Computed changes to a nanobody against a bacterial transcriptional regulator

The target is a transcriptional regulator from the bacterial phylum Pseudomonadota, and the chain modelled here may be only one domain of it. The binder is a nanobody of 119 residues. Both chains are numbered sequentially from their first residue.

Target sequence: MLEEALDAFVNNDLETGKLLLRDYANANVGFETLGEQLHKSPKSLMRMLSVEGNPRVDNLFAVVSQLKAREGVSLSVRASAGPR
Starting nanobody sequence: QVQLQESGGGLVQAGGSLRLSCAASGITTNINIMAWYRQTPGKQRERIAIIITPDFAAYVDSVKGRFTISRDDAKNTMYLQMNSLIPEDTAVYYCNLMATIDDENVEFWGRGTQVTVSS

Co-folded model of the target and the binder:
């Protein structure tokens, strides 16, 4: 669940948060699809969420926003195509 | 040049409510992560809530269900609605903003606002 990743981030547990995001992405869309949606290479996204990755805020924002939007595709109209 | 200013703190009876505001100036993008921290004397400042998009936020267990973080990007303002307050919530509350500026993660802090909950 995406909520668990954010719960890890609020508790200053960056490593658990990255792991949960990586697992969620793999289980739901896959990094190839996520890369296409964000116009980033799948390898770059995987590295950002790896043990050694130190995500930039803008990239983390993009990943989370895209995954959250897909989670609510059937129900939510709040997600927009891009950042404001 | 980014500045964060908290308001809304004060003295409140246990069981009461407060709403904190954090006004951001000098920021030109809504691509950022905002958070509330709090600090009691003699302890390290702790993160208690974060918000990424207006409908995606998280909380530490000690405030979950009682506090609600929100953001109004049109006004560049973040809020913390604090309900069912207890004396243990007494602390200085700080707003925090993280963003990527010139390909670097940068962190900004407010000056803090005191919240005191009396029994």
């Amino acid at each position: 669940m995406l909520e668990e990743a954010l719960d890890a981030f609020v508790n200053n547990d960056l490593e658990t948060g990255k792991l949960l995001l990586r697992d969620y992405a793999n289980a739901n869309v896959g990094f190839e699809t996520l890369g296409e949606q964000l116009h980033k290479s799948p390898k770059s996204l995987m590295r950002m969420l790896s043990v050694e990755g130190n995500p930039r805020v803008d990239n983390l924002f993009a990943v989370v926003s895209q995954l959250k939007a897909r989670e609510g595709v059937s129900l939510s109209v709040r997600a927009s195509a891009g950042p404001r | 040049q980014v500045q964060l200013q908290e308001s809304g703190g004060g003295l409140v009876q246990a069981g009461g409510s407060l709403r904190l505001s954090c006004a951001a100036s000098g920021i030109t993008t809504n691509i950022n992560i905002m958070a509330w921290y709090r600090q009691t004397p003699g302890k390290q400042r702790e993160r208690i809530a974060i918000i990424i998009t207006p409908d995606f936020a998280a909380y530490v267990d000690s405030v979950k269900g009682r506090f609600t973080i929100s953001r109004d990007d049109a006004k560049n303002t973040m809020y913390l609605q604090m309900n069912s307050l207890i004396p243990e919530d007494t602390a200085v509350y700080y707003c925090n903003l993280m963003a990527t500026i010139d390909d670097e993660n940068v962190e900004f802090w407010g000056r803090g606002t005191q919240v005191t909950v009396s029994s």

The site is built mainly from two helical stretches of the target. One runs from Leu2 to Val10 and the other from Val57 to Lys68, with Pro55 and Arg56 in the loop just before the second. Leu6, Val10, Phe61 and Val64 make much of it greasy, while Asp7, Arg56, Asp58 and Lys68 add charge. In the starting model, the nanobody's CDR2 covered the greasy part, CDR1 lay near Asp58 and Phe61, and CDR3 reached the loop around Arg56. Every structure and every change in binding described here came from a prediction model; nothing was measured in a laboratory.

The first variant combined three CDR2 swaps, I52S, T53P and Y59Q. The binding call was a large predicted loss relative to the incumbent, which stayed as it was. Ile52 had sat against the target's Leu6, Phe61 and Val64, while Thr53 and Tyr59 had made only light contacts. The model found no reliable placement for the variant. Small, polar Ser52 probably suits that greasy pocket poorly, though the three swaps cannot be separated.

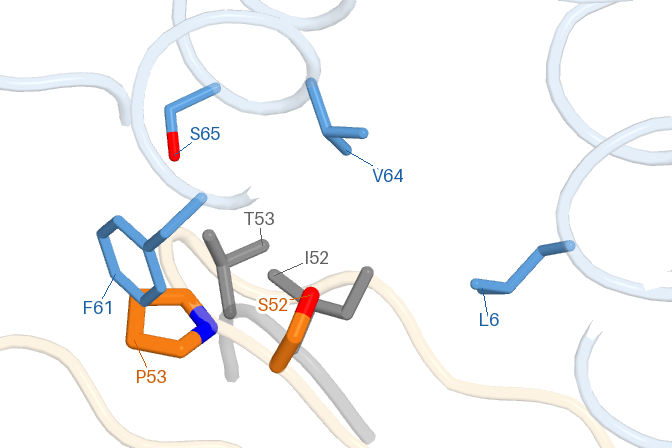
Close-up of I52S and T53P laid onto the earlier design's pose, with old side chains in gray, new ones in orange and the target's Leu6, Phe61, Val64 and Ser65 in blue. Dashes in these pictures mark polar contacts in a single prediction; only those that persist from model to model count as bonds in the text.

The second variant paired I33F in CDR1 with T100S in CDR3. Modelling placed it below the incumbent, so neither swap was kept. Ile33 had touched the target's Val57, whereas Phe33 turned to Phe61. Thr100 had hydrogen-bonded to the backbone of Val57 and Asp58, and Ser100 kept only a light touch on Gln66. The whole pose shifted, and Ile31 lost Asp58 and Phe61. Phe is larger than Ile, so crowding may have caused the shift.

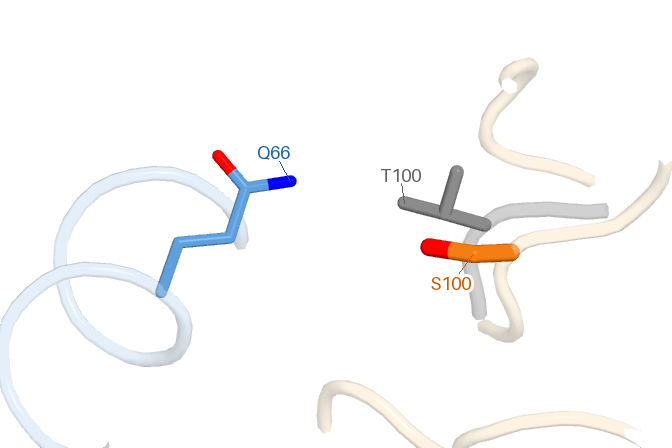
Close-up of T100S, with the old binder laid onto the new pose and the target's Gln66 drawn.

Next came A58Y in CDR2 with D103L in CDR3. This variant was expected to bind much less tightly, and the incumbent stood. Ala58 had rested on the target's Leu6 and Val10, and Asp103 had formed a salt bridge with Arg56. The model could not settle the new complex. Leu103 carries no charge to answer Arg56, a likely cost, although bulky Tyr58 may have contributed too.

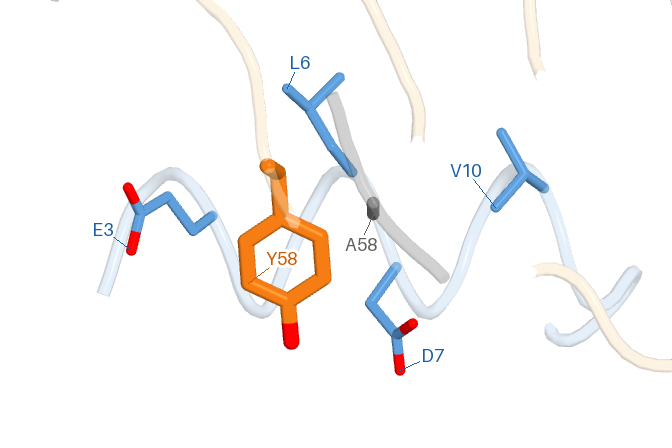
Close-up of A58Y with the target's Glu3, Leu6, Asp7 and Val10.

The fourth variant joined F56R in CDR2 to N105S in CDR3. Were the nanobody to take on both, the predicted result would be a large loss of binding; they were dropped. Phe56 had covered Leu2, Glu3, Leu6, Val64 and Lys68 on the target, while Asn105 had hydrogen-bonded to the backbone of Pro55 and Val57. No dependable contacts remained to compare. Arg56 would bring positive charge to a greasy patch beside the target's Lys68, which probably hurt.

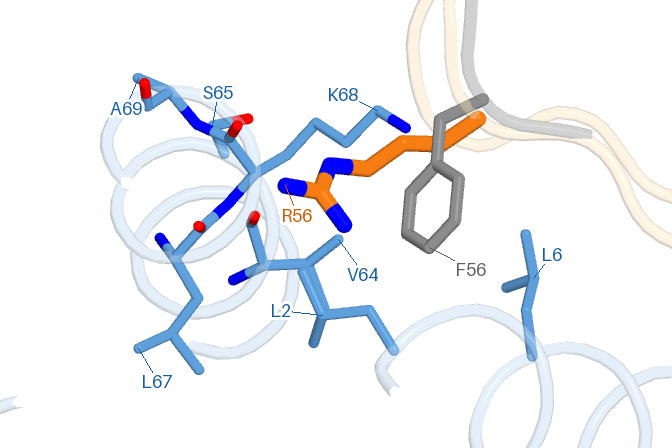
Close-up of F56R laid onto the earlier design's pose, with the target's Leu2, Leu6, Val64, Ser65, Leu67, Lys68 and Ala69.

I31K in CDR1 and A58S in CDR2 were then tried together. Relative to the incumbent, they made the predicted interaction much weaker, and the incumbent was retained. Ile31 had sat on the target's Asp58 and Phe61, and Ala58 on Leu6 and Val10. The modelled interface was too uncertain to read. Asp58 might seem to invite a Lys, but a charged side chain is probably a poor partner for Phe61.

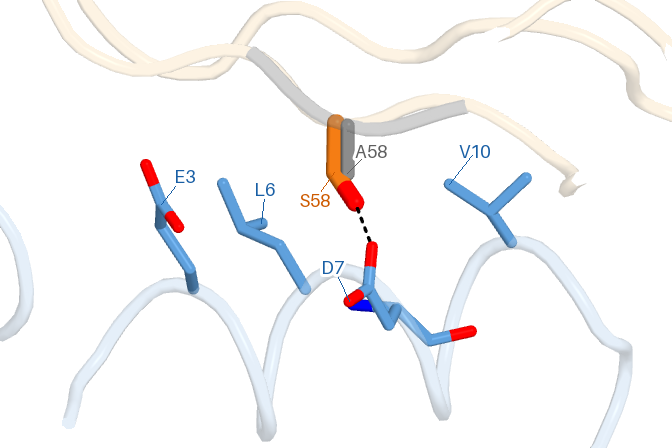
Close-up of A58S with the target's Glu3, Leu6, Asp7 and Val10.

The sixth variant carried I31A in CDR1 and F56L in CDR2. In summary, it was a predicted improvement, and both swaps were carried forward. Ala31 still met the target's Asp58 and Phe61. Leu56 held Leu2, Glu3 and Leu6 but let go of Val64 and Lys68. Smaller greasy side chains may simply fit better here, although the contact list, which shrank, does not show why.

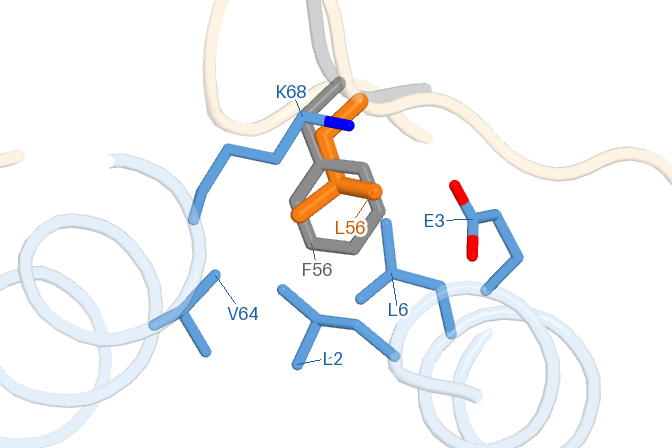
Close-up of F56L with the target's Leu2, Glu3, Leu6, Val64 and Lys68.

On that new incumbent, A31R in CDR1 was combined with N105E in CDR3. The binding call was a large predicted loss, so Ala31 and Asn105 remained. Ala31 had touched the target's Asp58 and Phe61, and Asn105 had bonded to the backbone of Pro55 and Val57 while lying against Arg56. The variant had no trustworthy pose. Both new side chains are larger than the old ones, so lack of room is a reasonable suspicion.

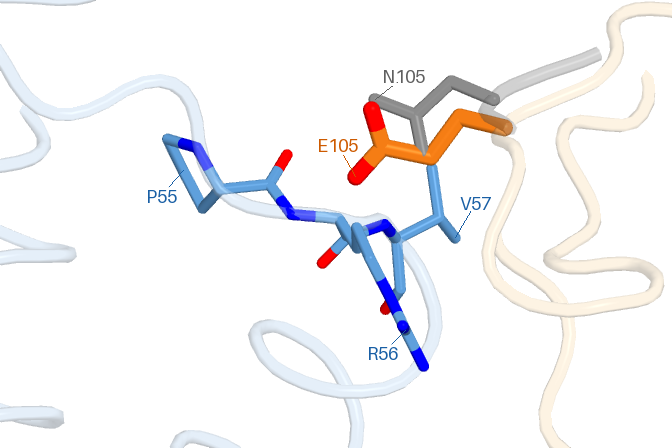
Close-up of N105E laid onto the earlier design's pose, with the target's Pro55, Arg56 and Val57.

L56Y in CDR2 and N105Q in CDR3 followed. Modelling put this variant far below the incumbent, and neither swap was adopted. Tyr56 gained Val64, Lys68 and a hydrogen bond to the backbone of Leu2, but gave up Glu3. Gln105 lost its bond to Pro55 and its packing on Val57. Elsewhere, Ala31 came away from Asp58 and Ile50 from Phe9. These mixed changes do not account for so large a drop.

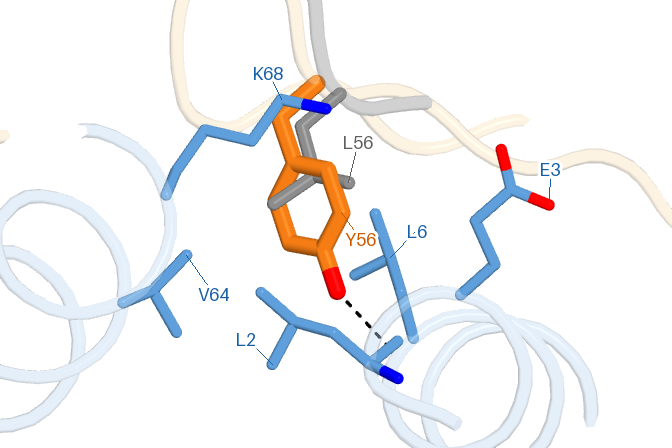
Close-up of L56Y with the target's Leu2, Glu3, Leu6, Val64 and Lys68.

The ninth variant set L56W in CDR2 beside D103N in CDR3. It was expected to bind less tightly than the incumbent, which was unchanged. Trp56 reached the target's Val64 and Lys68 while keeping Leu2 and Leu6, but lost Glu3. Asn103 replaced the salt bridge to Arg56 with a hydrogen bond. The missing negative charge is a plausible reason for the loss, though Trp56 could share the blame.

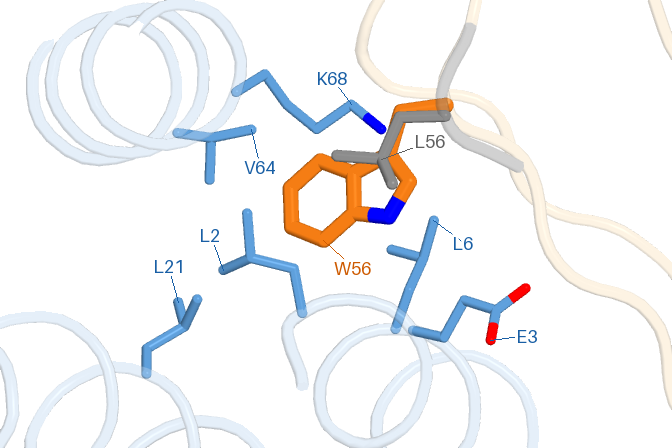
Close-up of L56W with the target's Leu2, Glu3, Leu6, Leu21, Val64 and Lys68.

Then came I50L and Y59G in CDR2 with N105D in CDR3. Were the nanobody to take on all three, the predicted result would be an improvement in binding, and all three were carried forward. Leu50 kept Ile50's contacts with the target's Leu6, Phe9 and Val10, and Gly59 still lay lightly by Asp7 and Val10. Asp105 gave up the bond to Pro55 but kept Val57 and Arg56. A small acidic side chain beside positive Arg56 may have helped, but its share cannot be isolated.

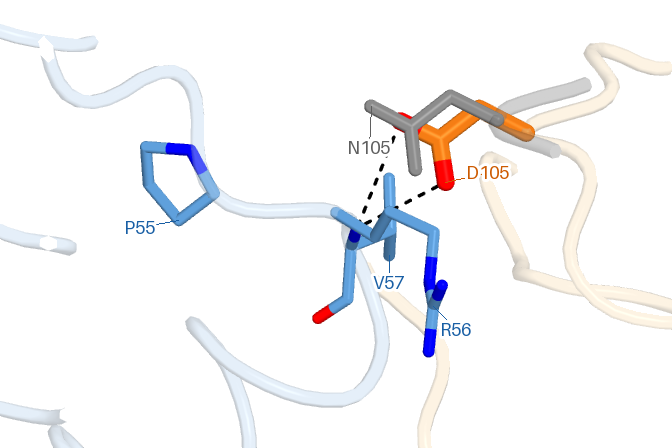
Close-up of N105D with the target's Pro55, Arg56 and Val57.

L50P and A58V, both in CDR2, made the next variant. Relative to the incumbent, they made the predicted interaction much weaker, so Leu50 and Ala58 stayed. Leu50 had filled in against Leu6, Phe9 and Val10 of the target, and Ala58 against Leu6 and Val10. The computed complex gave no firm contacts. Pro is smaller than Leu and would probably cover that greasy surface less well.

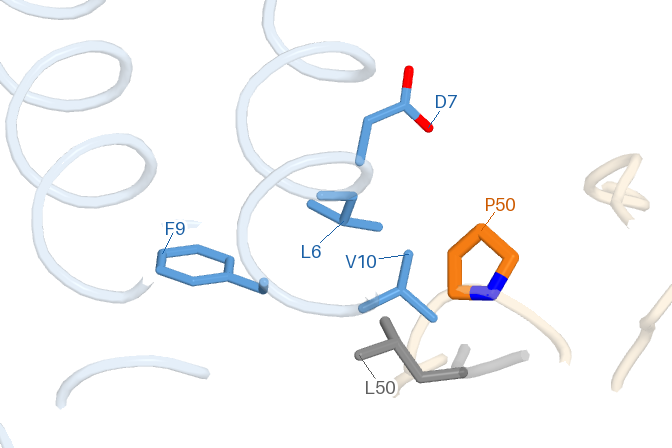
Close-up of L50P laid onto the earlier design's pose, with the target's Leu6, Asp7, Phe9 and Val10.

The twelfth variant held two more CDR2 swaps, T53V and A58G. In summary, it was a predicted improvement, and both were carried forward. Thr53 had only grazed the target's Ser65, while Val53 sat firmly on Phe61 and Ser65. Gly58 kept just a light touch on Leu6, Asp7 and Val10, and the backbone of neighboring Gly59 gained a hydrogen bond to Asp7. Greasier Val against Phe61 is a likely contributor, though A58G came with it.

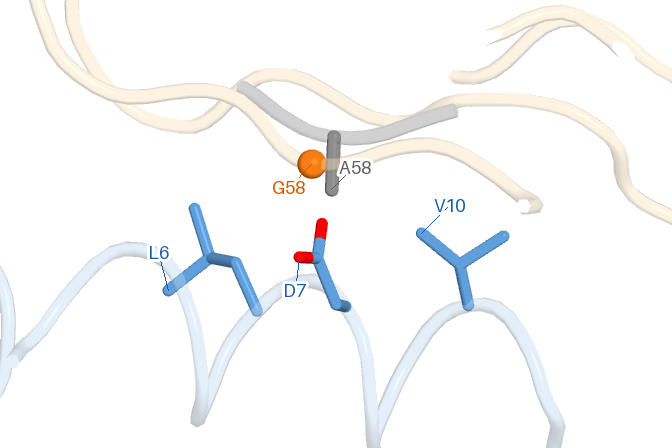
Close-up of A58G with the target's Leu6, Asp7 and Val10.

I52L and G58D in CDR2 were next joined by A99Y in CDR3. The binding call was a large predicted loss, and none of the three was kept. Ile52 had rested on Leu6, Phe61 and Val64 of the target; Gly58 and Ala99 had made slight contacts. The model offered no pose worth interpreting. I52L changes little in size or polarity, whereas Asp58 and Tyr99 are both bulkier than the residues they replaced, so crowding is one possibility.

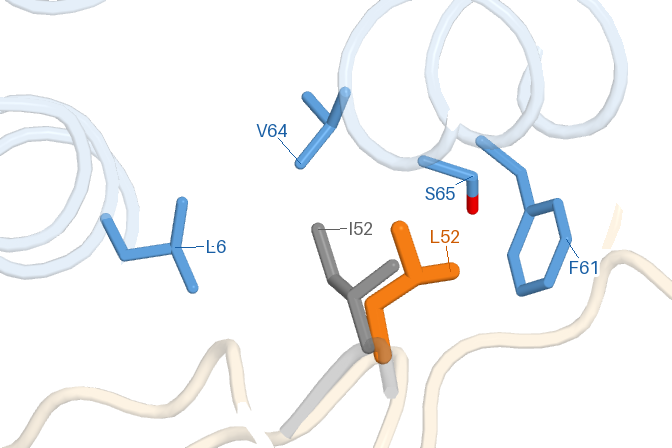
Close-up of I52L laid onto the earlier design's pose, with the target's Leu6, Phe61, Val64 and Ser65.

G58K in CDR2 was then paired with D105M in CDR3. Modelling placed the variant far below the incumbent, which held. Gly58 had lain lightly by the target's Leu6, Asp7 and Val10, while Asp105 had met Arg56 and Val57. The new arrangement could not be pinned down. Lys58 might have been drawn to Asp7, so charge alone is a poor guide there; its size is the likelier problem.

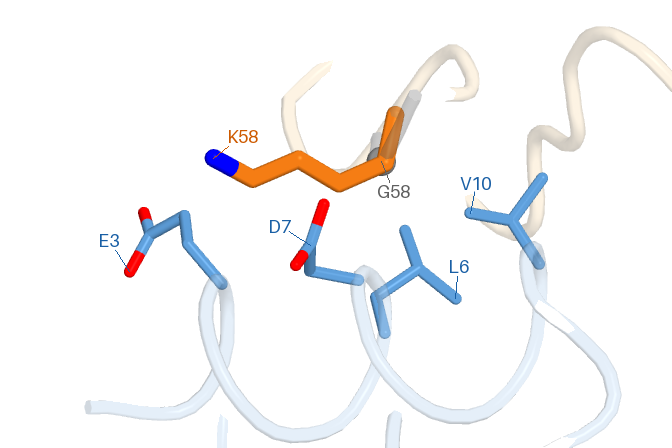
Close-up of G58K with the target's Glu3, Leu6, Asp7 and Val10.

The fifteenth variant brought N30S in CDR1 together with D103N in CDR3. It was expected to bind less tightly, and the incumbent was kept. Asn30's faint contact with the target's Phe61 disappeared with Ser30. Asn103 swapped the salt bridge for a backbone hydrogen bond to Arg56, and Leu50 lost Phe9. The loss of negative charge opposite Arg56 again offers a plausible explanation.

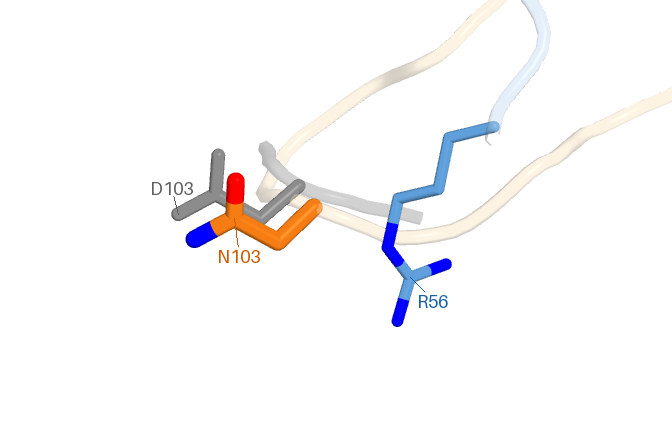
Close-up of D103N with the target's Arg56.

G59T in CDR2 and D103E in CDR3 were tested next. Were the nanobody to take on both, the predicted result would be essentially no change in binding, and the incumbent kept Gly59 and Asp103. Thr59 preserved the backbone hydrogen bond to the target's Asp7. Glu103 met Arg56 through a backbone hydrogen bond instead of the salt bridge. Glu keeps the negative charge, which may be why little was lost.

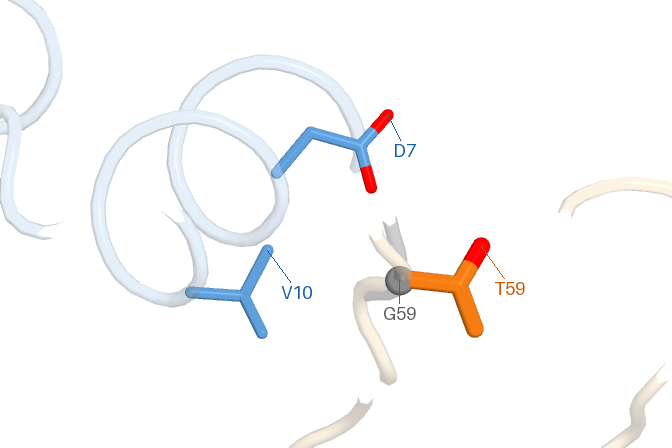
Close-up of G59T with the target's Asp7 and Val10.

Another variant combined D55G in CDR2 with A99M and D105W in CDR3. Relative to the incumbent, the trio made the predicted interaction much weaker, and none was adopted. Asp55 had barely met the target's Lys68 and Ala99 barely met Val57, but Asp105 had lain against Arg56 and Val57. No clear interface emerged. Trp105 is large and uncharged where a small acidic side chain had faced Arg56, a probable handicap.

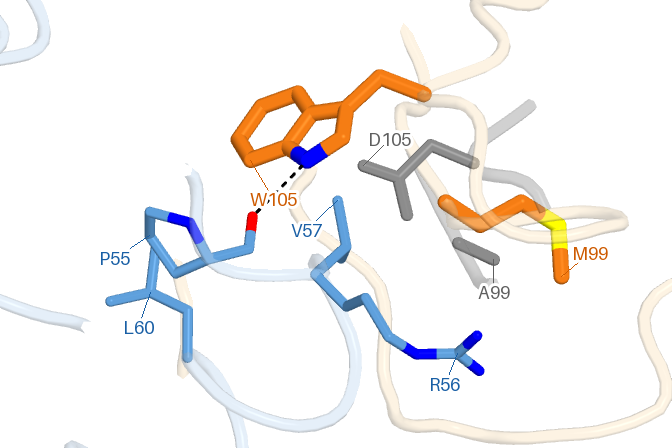
Close-up of D105W and A99M with the target's Pro55, Arg56, Val57 and Leu60.

The eighteenth variant made two CDR2 swaps, L50D and D55Q. In summary, it was a large predicted setback, and the incumbent stood. Leu50 had packed into Leu6, Phe9 and Val10 of the target, while Asp55 had only brushed Lys68. The modelled pose was again unreliable. Burying a negative charge against that greasy trio is the likeliest fault, although D55Q was not tested apart.

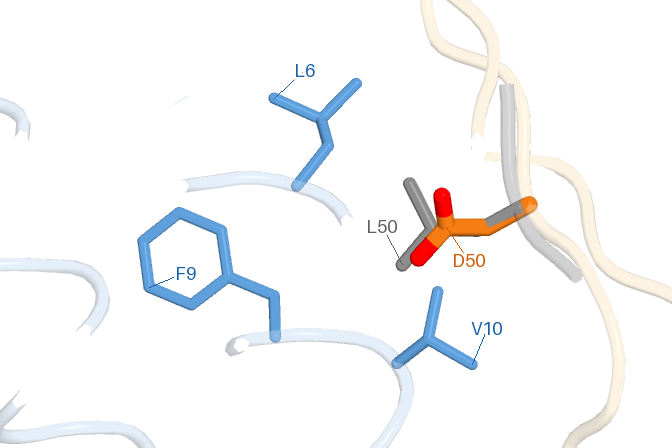
Close-up of L50D laid onto the earlier design's pose, with the target's Leu6, Phe9 and Val10.

L56F and G59Y in CDR2 were combined with D105N in CDR3. The binding call was a large predicted loss, so all three positions stayed as they were. Phe56 added the target's Val64, Tyr59 kept the backbone hydrogen bond to Asp7, and Asn105 regained its bond to the backbone of Pro55. Only Met98's contact with Val57 was lost. The contacts do not explain the drop; losing the negative charge beside Arg56 may be part of it.

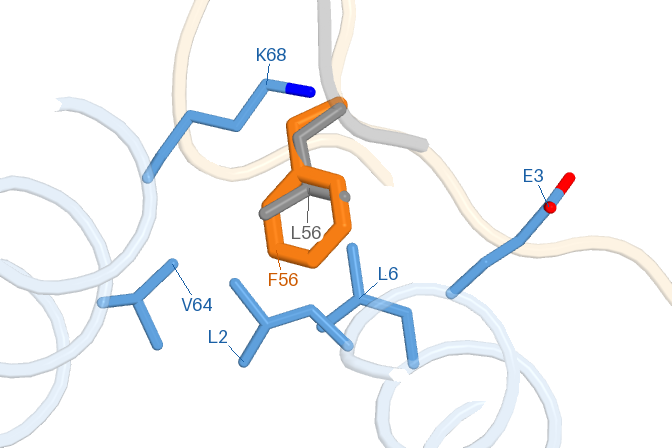
Close-up of L56F with the target's Leu2, Glu3, Leu6, Val64 and Lys68.

The best design overall was therefore the twelfth variant, which carries I31A, I50L, T53V, F56L, A58G, Y59G and N105D. It was predicted to bind far better than the starting nanobody.

Final nanobody sequence: QVQLQESGGGLVQAGGSLRLSCAASGITTNANIMAWYRQTPGKQRERIALIIVPDLAGGVDSVKGRFTISRDDAKNTMYLQMNSLIPEDTAVYYCNLMATIDDEDVEFWGRGTQVTVSS

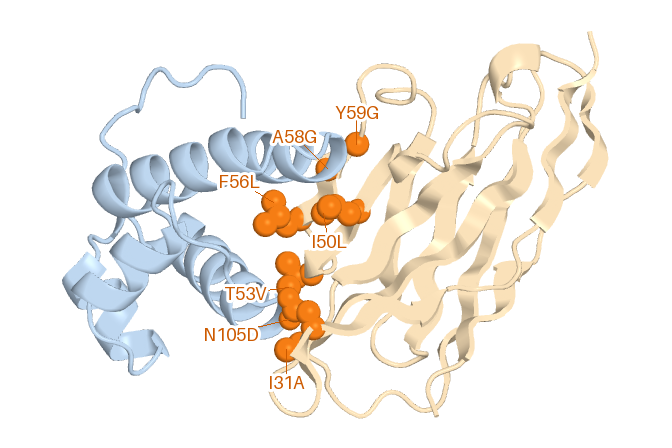
The whole final complex, with the target in pale blue, the nanobody in pale orange and the side chains that differ from the start as orange spheres.

What this target wants from a binder, as far as the predictions go, is a compact greasy center with charge placed at its edge. Because every variant carried more than one swap, these lessons concern patterns, not proven single effects. In CDR2, the predictions favor Leu at 50, against Leu6, Phe9 and Val10, and Ile at 52, against Leu6, Phe61 and Val64. Pro or Asp at 50, and Ser or even Leu at 52, appeared only in losing variants. Val at 53 and Leu at 56 complete the greasy surface; Arg, Tyr, Trp and Phe at 56 all came with losses, even where the aromatic residues touched more of the target.

Position 58 seems to want very little side chain: Gly came with a gain, while Ser, Val, Asp, Lys and Tyr came with losses. At 59, Gly and Thr served about equally well, given that Thr was tested alongside D103E. In CDR1, small Ala at 31 looks preferable to Lys or Arg, and Ile at 33 to Phe.

In CDR3, a negative charge at 103 appears to matter opposite Arg56: Asp and Glu held up, while Asn and Leu did not. At 105, the predictions favor Asp; longer Glu and uncharged Asn, Ser, Gln, Met and Trp all sat in losing variants. Thr at 100, bonded to the backbone of Val57 and Asp58, is also worth keeping. The things to avoid are charge buried in the greasy center, bulk at 58 and the loss of acidic side chains near Arg56.